The target was a bacterial HIT domain-containing protein.

Target sequence: MDCLFCKIVAKDIPSQTIVETDHVIVIPDIAPKAKVHVLAIPKQHLVTFTDFTDDTKSIMGELTMAVKQAVQQLGIAESGYKVIVNNGRDGGQAVPHLHMHVLGGERVKGVT

Starting antibody Fv: VH: EVQLVESGGGLVKPGGSLKLSCAASGFTFSDYYMSWVRQTPEKRLEWVAMIDPKGDKTYYPDSVKGRFTISRDNAKNTLYLQMSSLRSEDTAMYYCARLDALGAADYWGQGTLVTVSA VL: DIQMTQSPASQSASLGESVTITCLASQTVVIPLAWYQQKPGKSPQLLIYAASRLADGVPSRFSGSGSGTKFSFKISSLQAEDFVSYYCQQSFNTPFTFGGGTKLEIK

Computed backbone of the complex, before any changes:
Amino acid sequence: MDCLFCKIVAKDIPSQTIVETDHVIVIPDIAPKAKVHVLAIPKQHLVTFTDFTDDTKSIMGELTMAVKQAVQQLGIAESGYKVIVNNGRDGGQAVPHLHMHVLGGERVKGVT
Amino acid sequence: EVQLVESGGGLVKPGGSLKLSCAASGFTFSDYYMSWVRQTPEKRLEWVAMIDPKGDKTYYPDSVKGRFTISRDNAKNTLYLQMSSLRSEDTAMYYCARLDALGAADYWGQGTLVTVSA
Amino acid sequence: DIQMTQSPASQSASLGESVTITCLASQTVVIPLAWYQQKPGKSPQLLIYAASRLADGVPSRFSGSGSGTKFSFKISSLQAEDFVSYYCQQSFNTPFTFGGGTKLEIK
Repeated sequence: MDCLFCKIVAKDIPSQTIVETDHVIVIPDIAPKAKVHVLAIPKQHLVTFTDFTDDTKSIMGELTMAVKQAVQQLGIAESGYKVIVNNGRDGGQAVPHLHMHVLGGERVKGVT
Repeated sequence: EVQLVESGGGLVKPGGSLKLSCAASGFTFSDYYMSWVRQTPEKRLEWVAMIDPKGDKTYYPDSVKGRFTISRDNAKNTLYLQMSSLRSEDTAMYYCARLDALGAADYWGQGTLVTVSA
Repeated sequence: DIQMTQSPASQSASLGESVTITCLASQTVVIPLAWYQQKPGKSPQLLIYAASRLADGVPSRFSGSGSGTKFSFKISSLQAEDFVSYYCQQSFNTPFTFGGGTKLEIK
């Protein structure tokens, strides 16, 4: 499969794993936009939110729990962080595999 | 300071065997994918092996698969390359390399020369 | 296997000029594309990773761009120490493959 994140999940491409669960991997973003910038990635290949079904909806909970573990480990749980999911071309999704950006460690600019 | 120091190169006859070592220091060795890259006399760079941090998965190009074995001893901070059935085409400078995210080699050793000739 | 075709094999230029080196991939490379510098008698050093990101300590006159199958590496305002060899490498598919290299020579 030519999916970058699937290859990272398979360990065929190197990464620095921050958190790994049965269903999720959390790795640093290679081009960080904040002092802390990580990606929470489901091991199952889903592309956007519209790919969820009743059978796969629990993956969102697994992503949430992995983000919780990651922000605690990275020391940004109390100071706060932004979670962004880019969906499709107009949402700015560069890799067509669902991933959550987690940004913190400083004031994260943008909506609000 | 990150250091990678290769050793074990030398002159060997075709069909022979040789084991290279790479002593690592200045970083947590067991956290990193490691790789061997060789440079031929024509100055071409060729990736020849990769190993994950635990030593559970190894990767090779077809040109060396079955003849070369990468391994690591994380207690000794040492990377190895066992080479067998050597051919004249294997003559090269062999570099130990540390891989960062996405497989870029961010640190290289000085290299150890392997010459395969009759 | 992904083959990397690097051009030119050699290039002459003067101090202060800009040069561009190209790598063409035989298949799509999604992000993991690196550029290395190698001085005579030394091992390679990483300059660019993820196609466009500068490695730590690398001067801003070096840049990388491109996606898919075409990748470019540019040196702006050439310095005397830049007249050495350069290589691209993809690390998207094993085997991870290098371009053939470019030797940059002072005119």

All structures and binding effects described here were computed, not measured.

The first mutant had serine in place of H:Ala101, which grazed target Pro14, Ser15 and Ile30 (H: and L: mark the antibody chains, each numbered sequentially; target residues have no prefix). Its complex was predicted to be tighter, so it became the parent. Serine added only a light touch on Gln16, too little to explain the gain clearly.

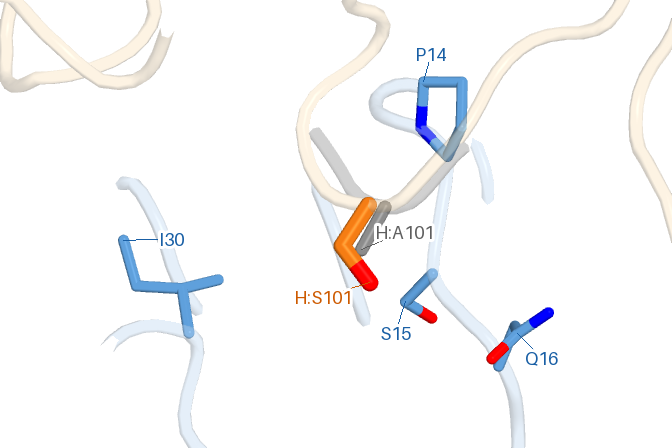
Serine in place of H:Ala101 beside Pro14, Ser15, Gln16 and Ile30, with the old side chain gray, the new one orange and the target blue. Throughout, dashed lines are the polar contacts of just the one model drawn; some don't hold up in repeat predictions, and the text doesn't count them.

Next came histidine in place of H:Tyr32, which packed against and hydrogen-bonded to Gln16, and asparagine in place of the lightly engaged H:Ser101. With both made, binding was expected to be comparable, and the parent stayed. Histidine made no steady contact, while asparagine lay against Ser15 and bonded to the Gln16 backbone, so loss and gain may have cancelled.

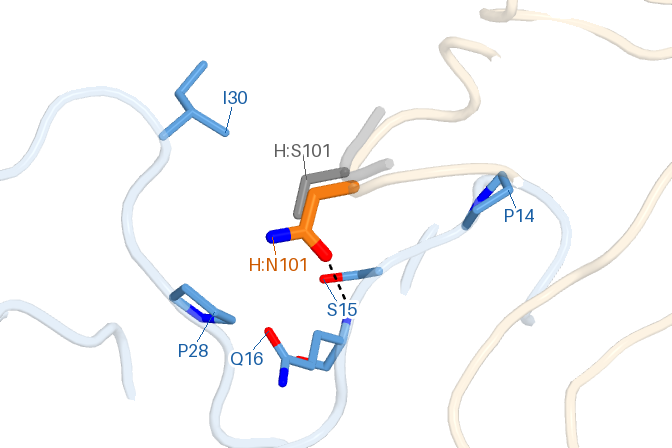
Asparagine in place of H:Ser101, near Ser15 and Gln16.

Threonine in place of H:Asp52, which just reached Lys11, was paired with tryptophan in place of L:Phe92, which rested on Asp2, Leu4, Lys7 and Ile13. In predicted binding this was an improvement, and both edits were carried forward. Threonine packed against Lys11 and tryptophan covered the same patch as before, although L:Ile31 and L:Pro32 stopped packing on Leu4. Threonine's methyl group and the broader ring may both have buried more surface.

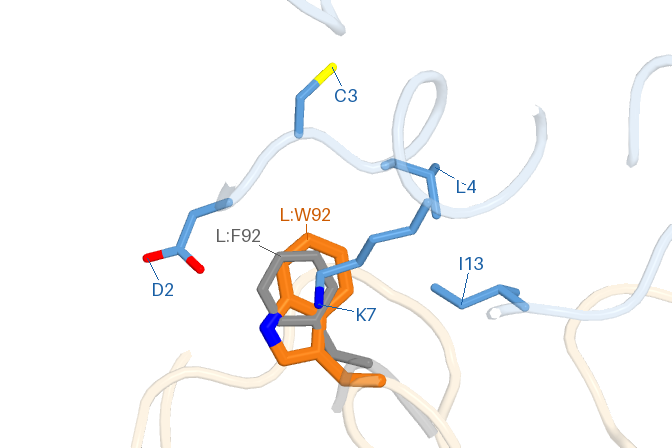
Tryptophan in place of L:Phe92, with Asp2, Leu4, Lys7 and Ile13.

Valine went in place of H:Leu102, which packed against Ile13 and Ile30 and shared a backbone hydrogen bond with Pro14. The modelled complex was far looser than the parent's. Valine only brushed Ile30, the antibody shifted, and L:Arg53 lost its bond to the Ile30 backbone. The shorter, beta-branched side chain probably could not fill this hydrophobic spot.

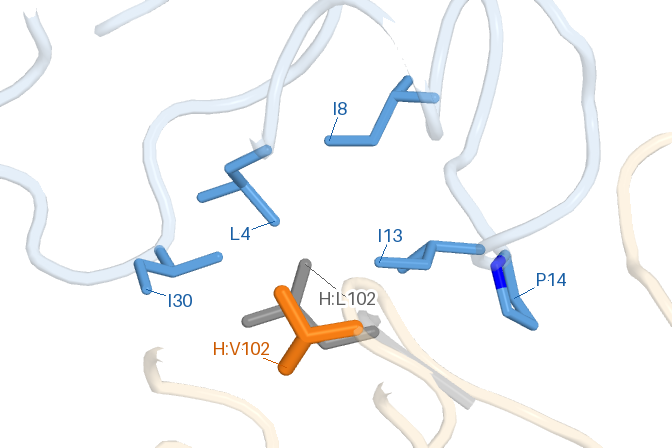
Valine in place of H:Leu102, near Ile13, Pro14 and Ile30.

Another mutant had arginine in place of H:Tyr59, which hydrogen-bonded to Asp12 and the Lys11 backbone, and leucine in place of L:Trp92 on the Leu4 patch. Binding was predicted to be much poorer. Arginine formed a salt bridge with Asp12, but leucine held only Lys7, and H:Tyr32 and H:Tyr33 lost contacts too. An exposed charge pair apparently could not make up for two aromatic rings.

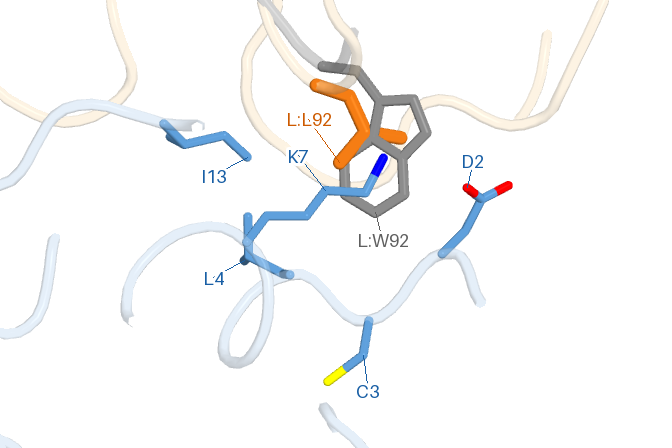
Leucine in place of L:Trp92, with Asp2, Leu4, Lys7 and Ile13.

Aspartate in place of H:Thr52, which packed against Lys11, came with asparagine in place of H:Asp100, which skimmed Pro14 and Gln16. This was a step backward in computed binding. Aspartate hardly reached Lys11, and asparagine only grazed Pro14. Packing along the lysine seemed more useful than an opposite charge nearby, though the second edit may have contributed.

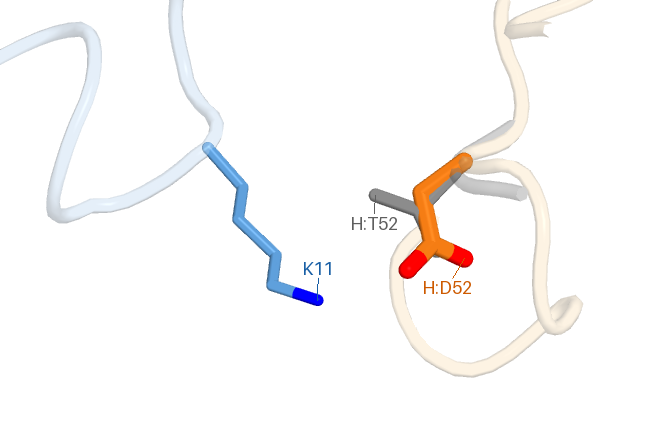
Aspartate in place of H:Thr52, beside Lys11.

Valine in place of H:Ser101, which lightly touched Pro14 and Ile30, was combined with histidine in place of L:Phe96, which sat on Pro14. The resulting complex was predicted to be much looser. The antibody moved, valine packed against Ile30 while H:Leu102 ceased to, and histidine merely brushed Asp12. Valine may have displaced its neighbor, and the more polar ring may have suited proline poorly.

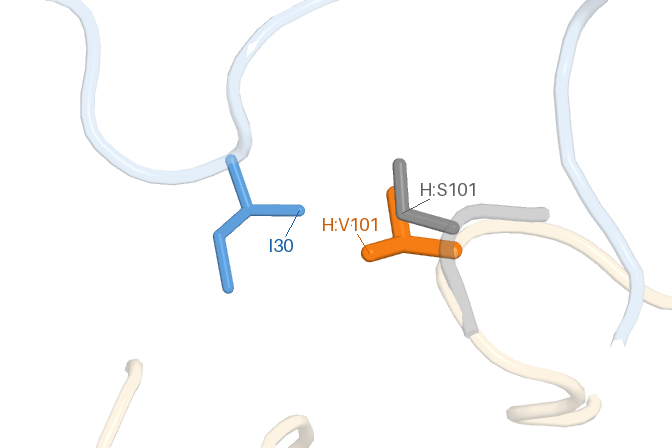
Valine in place of H:Ser101, beside Ile30.

Then came glutamate in place of H:Leu99, also resting on Pro14, and histidine in place of L:Ile31, which grazed Leu4 and Ile30. With these edits, expected binding was far poorer. No reliable binding arrangement emerged, so new contacts were unknown. Burying a charge against proline was a plausible cause, but was not tested alone.

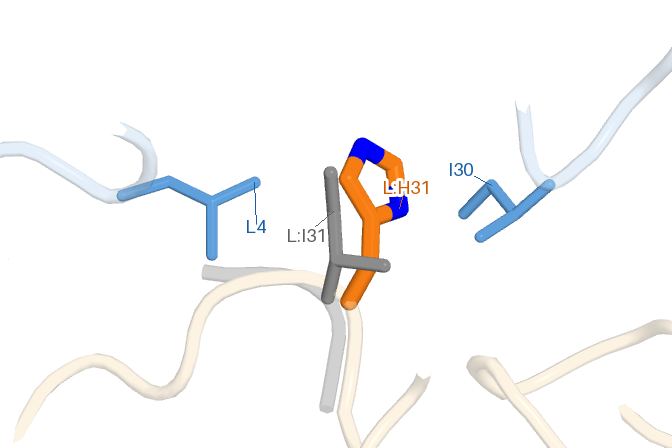
Histidine in place of L:Ile31, overlaid on the parent's pose near Leu4 and Ile30.

Asparagine in place of H:Tyr33, which lay against Lys11 and Pro14 and bonded to the Lys11 backbone, was tried with leucine in place of L:Phe96, on Pro14. In predicted binding this was a large step backward, and the antibody could not be placed with confidence. Both edits removed rings from around Pro14, and proline generally stacks well against aromatics.

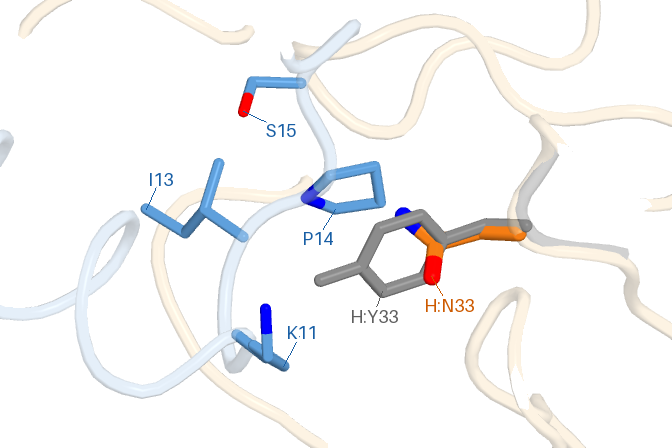
Asparagine in place of H:Tyr33, overlaid on the parent's pose near Lys11 and Pro14.

Asparagine in place of H:Tyr33 was also paired with leucine in place of H:Ser101, at the edge of Pro14 and Ile30. The computed complex was far looser, with an uncertain geometry. The missing tyrosine could account for that, although leucine might also have crowded the loop.

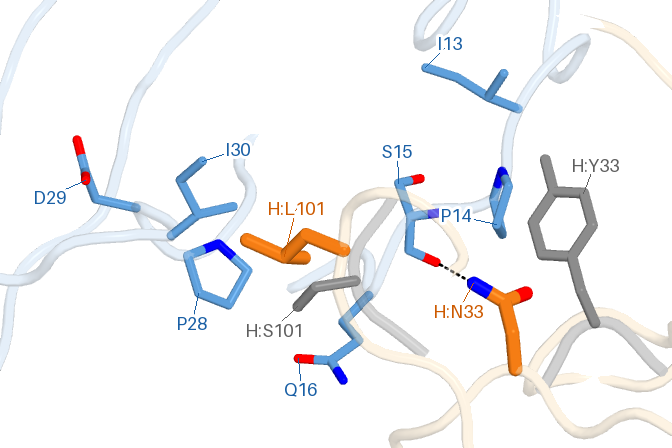
Leucine in place of H:Ser101 and asparagine in place of H:Tyr33, with Pro14, Gln16 and Ile30.

Arginine in place of H:Tyr33, at Lys11 and Pro14, came with aspartate in place of L:Trp92, on the Leu4 patch. Binding was expected to be much poorer, and no dependable structure resulted. Each new charge would have faced both nonpolar surface and a like charge, Lys11 or Asp2. Every mutant lacking H:Tyr33 had fared badly, though always alongside another edit.

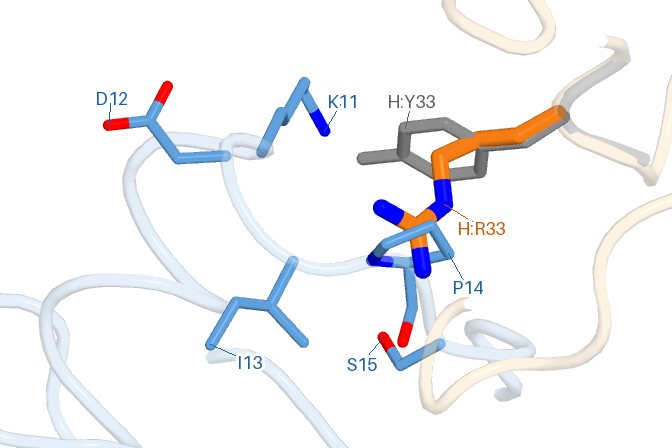
Arginine in place of H:Tyr33, overlaid on the parent's pose near Lys11 and Pro14.

Asparagine in place of H:Thr52, the Lys11 contact, was joined by phenylalanine in place of H:Leu102, which lay on Ile13 and Ile30. Modelled binding took a large step backward. Asparagine lost hold of Lys11, whereas phenylalanine kept the Pro14 backbone bond and reached Leu4 and Ile8 as well. Those extra contacts may have reflected crowding, or the loss at H:52 may have outweighed them.

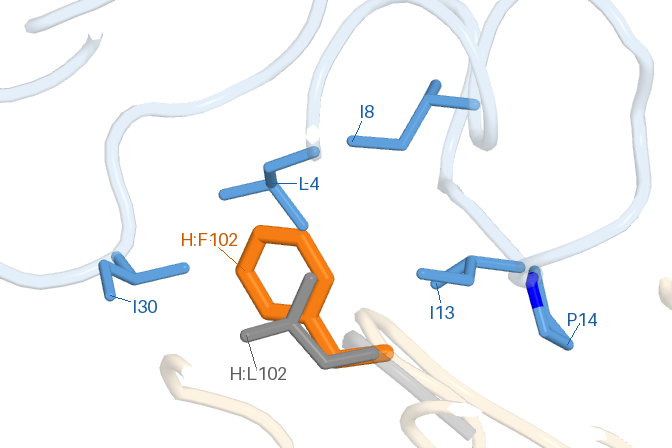
Phenylalanine in place of H:Leu102, among Leu4, Ile8, Ile13, Pro14 and Ile30.

The next mutant had aspartate in place of L:Val30, which had no steady contact, and leucine in place of L:Ile31, which grazed Leu4 and Ile30. Its complex was predicted to be tighter, and it became the parent. Aspartate just reached Leu4 and leucine kept the same light touches, so the contacts did not explain the gain.

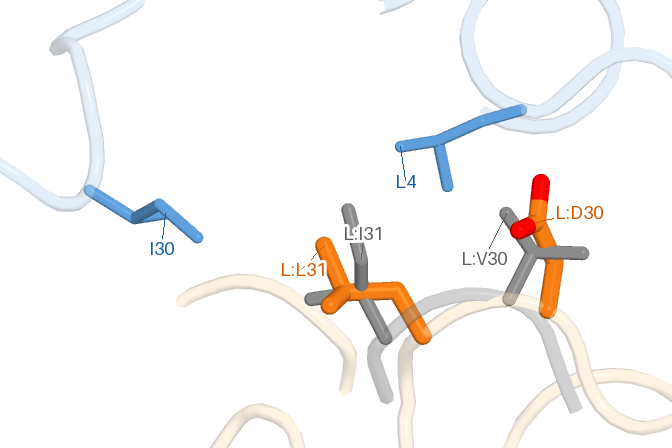
Aspartate in place of L:Val30 and leucine in place of L:Ile31, near Leu4 and Ile30.

Glycine went in place of H:Pro53, which made no lasting contact with the target. Binding was expected to be poorer. Glycine made none either, but it may have loosened the loop carrying H:Thr52 and H:Lys57, which proline would stiffen.

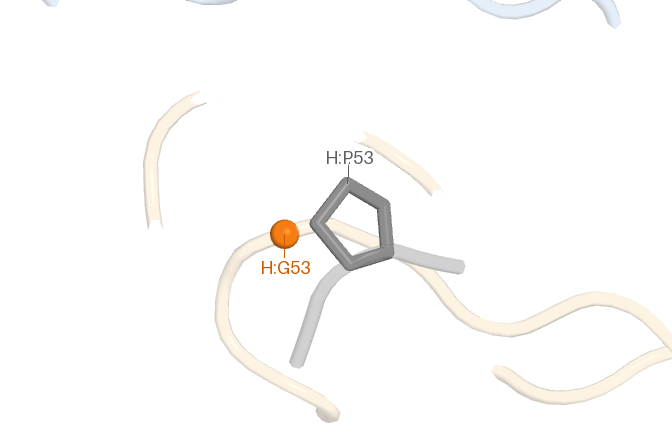
Glycine in place of H:Pro53, with no target residue close enough to draw.

Isoleucine in place of H:Met50, which packed against Pro14, was combined with glutamine in place of H:Asp56, which brushed Lys11. In computed binding this was a step backward. Glutamine still brushed Lys11, but isoleucine lost Pro14, perhaps lacking methionine's reach. H:Lys57 also stopped packing against Lys11, and a bond gained between the L:Trp92 backbone and Lys7 apparently did not compensate.

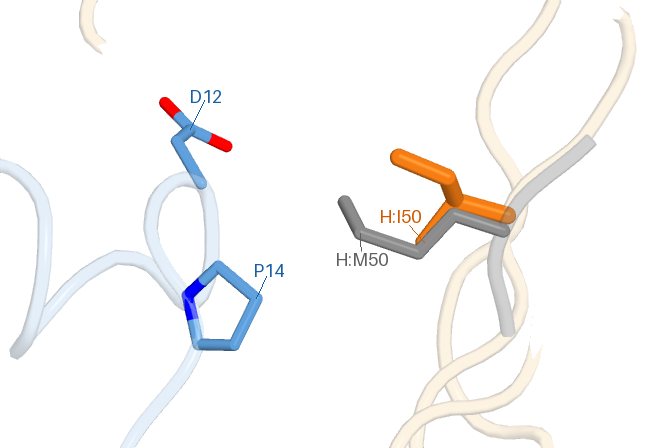
Isoleucine in place of H:Met50, near Asp12 and Pro14.

Lysine in place of L:Ser52, which had no steady contact, came with serine in place of L:Asn93, which hydrogen-bonded to Lys7. The predicted complex was about as tight as the parent's, so the parent stayed. Lysine found no partner and serine only grazed Lys7, but the L:Trp92 backbone bonded to Lys7, possibly making up the loss.

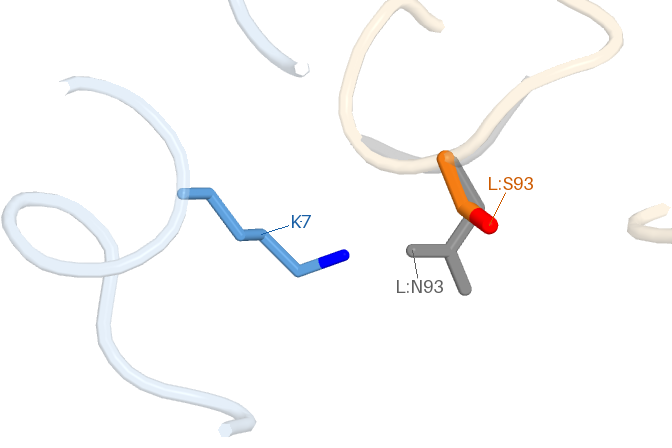
Serine in place of L:Asn93, beside Lys7.

The best design overall carried H:Thr52, H:Ser101, L:Asp30, L:Leu31 and L:Trp92. It had a confidently modelled interface and was predicted to bind far better than the starting antibody.

Its sequence: VH: EVQLVESGGGLVKPGGSLKLSCAASGFTFSDYYMSWVRQTPEKRLEWVAMITPKGDKTYYPDSVKGRFTISRDNAKNTLYLQMSSLRSEDTAMYYCARLDSLGAADYWGQGTLVTVSA VL: DIQMTQSPASQSASLGESVTITCLASQTVDLPLAWYQQKPGKSPQLLIYAASRLADGVPSRFSGSGSGTKFSFKISSLQAEDFVSYYCQQSWNTPFTFGGGTKLEIK

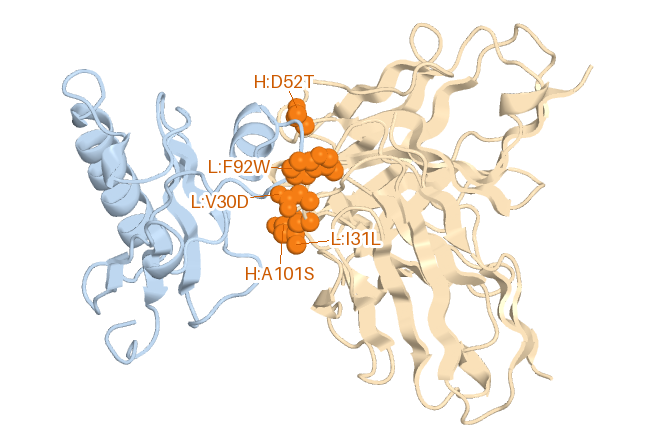
The final complex, with the target pale blue, the antibody pale orange and the changed side chains as orange spheres.

The predictions favored surrounding target Pro14 with aromatic and hydrophobic side chains: H:Tyr33, H:Met50, H:Leu99 and L:Phe96. They also favored leucine at H:102, against Ile30 and backbone-bonded to Pro14, and a broad ring at L:92, over Asp2, Leu4, Lys7 and Ile13. The stretch from Ala10 to Asp12 took hydrogen bonds from H:Tyr33, H:Lys57 and H:Tyr59, a salt bridge from H:Lys57, and packing from H:Thr52. Serine suited H:101, and proline was preferred to glycine at H:53.

They disfavored shortening H:Leu102 and, judging from paired edits, giving up the central aromatic rings, putting charges against nonpolar patches, or placing larger hydrophobic side chains at H:101. An added salt bridge or extra contacts did not by themselves signal better predicted binding.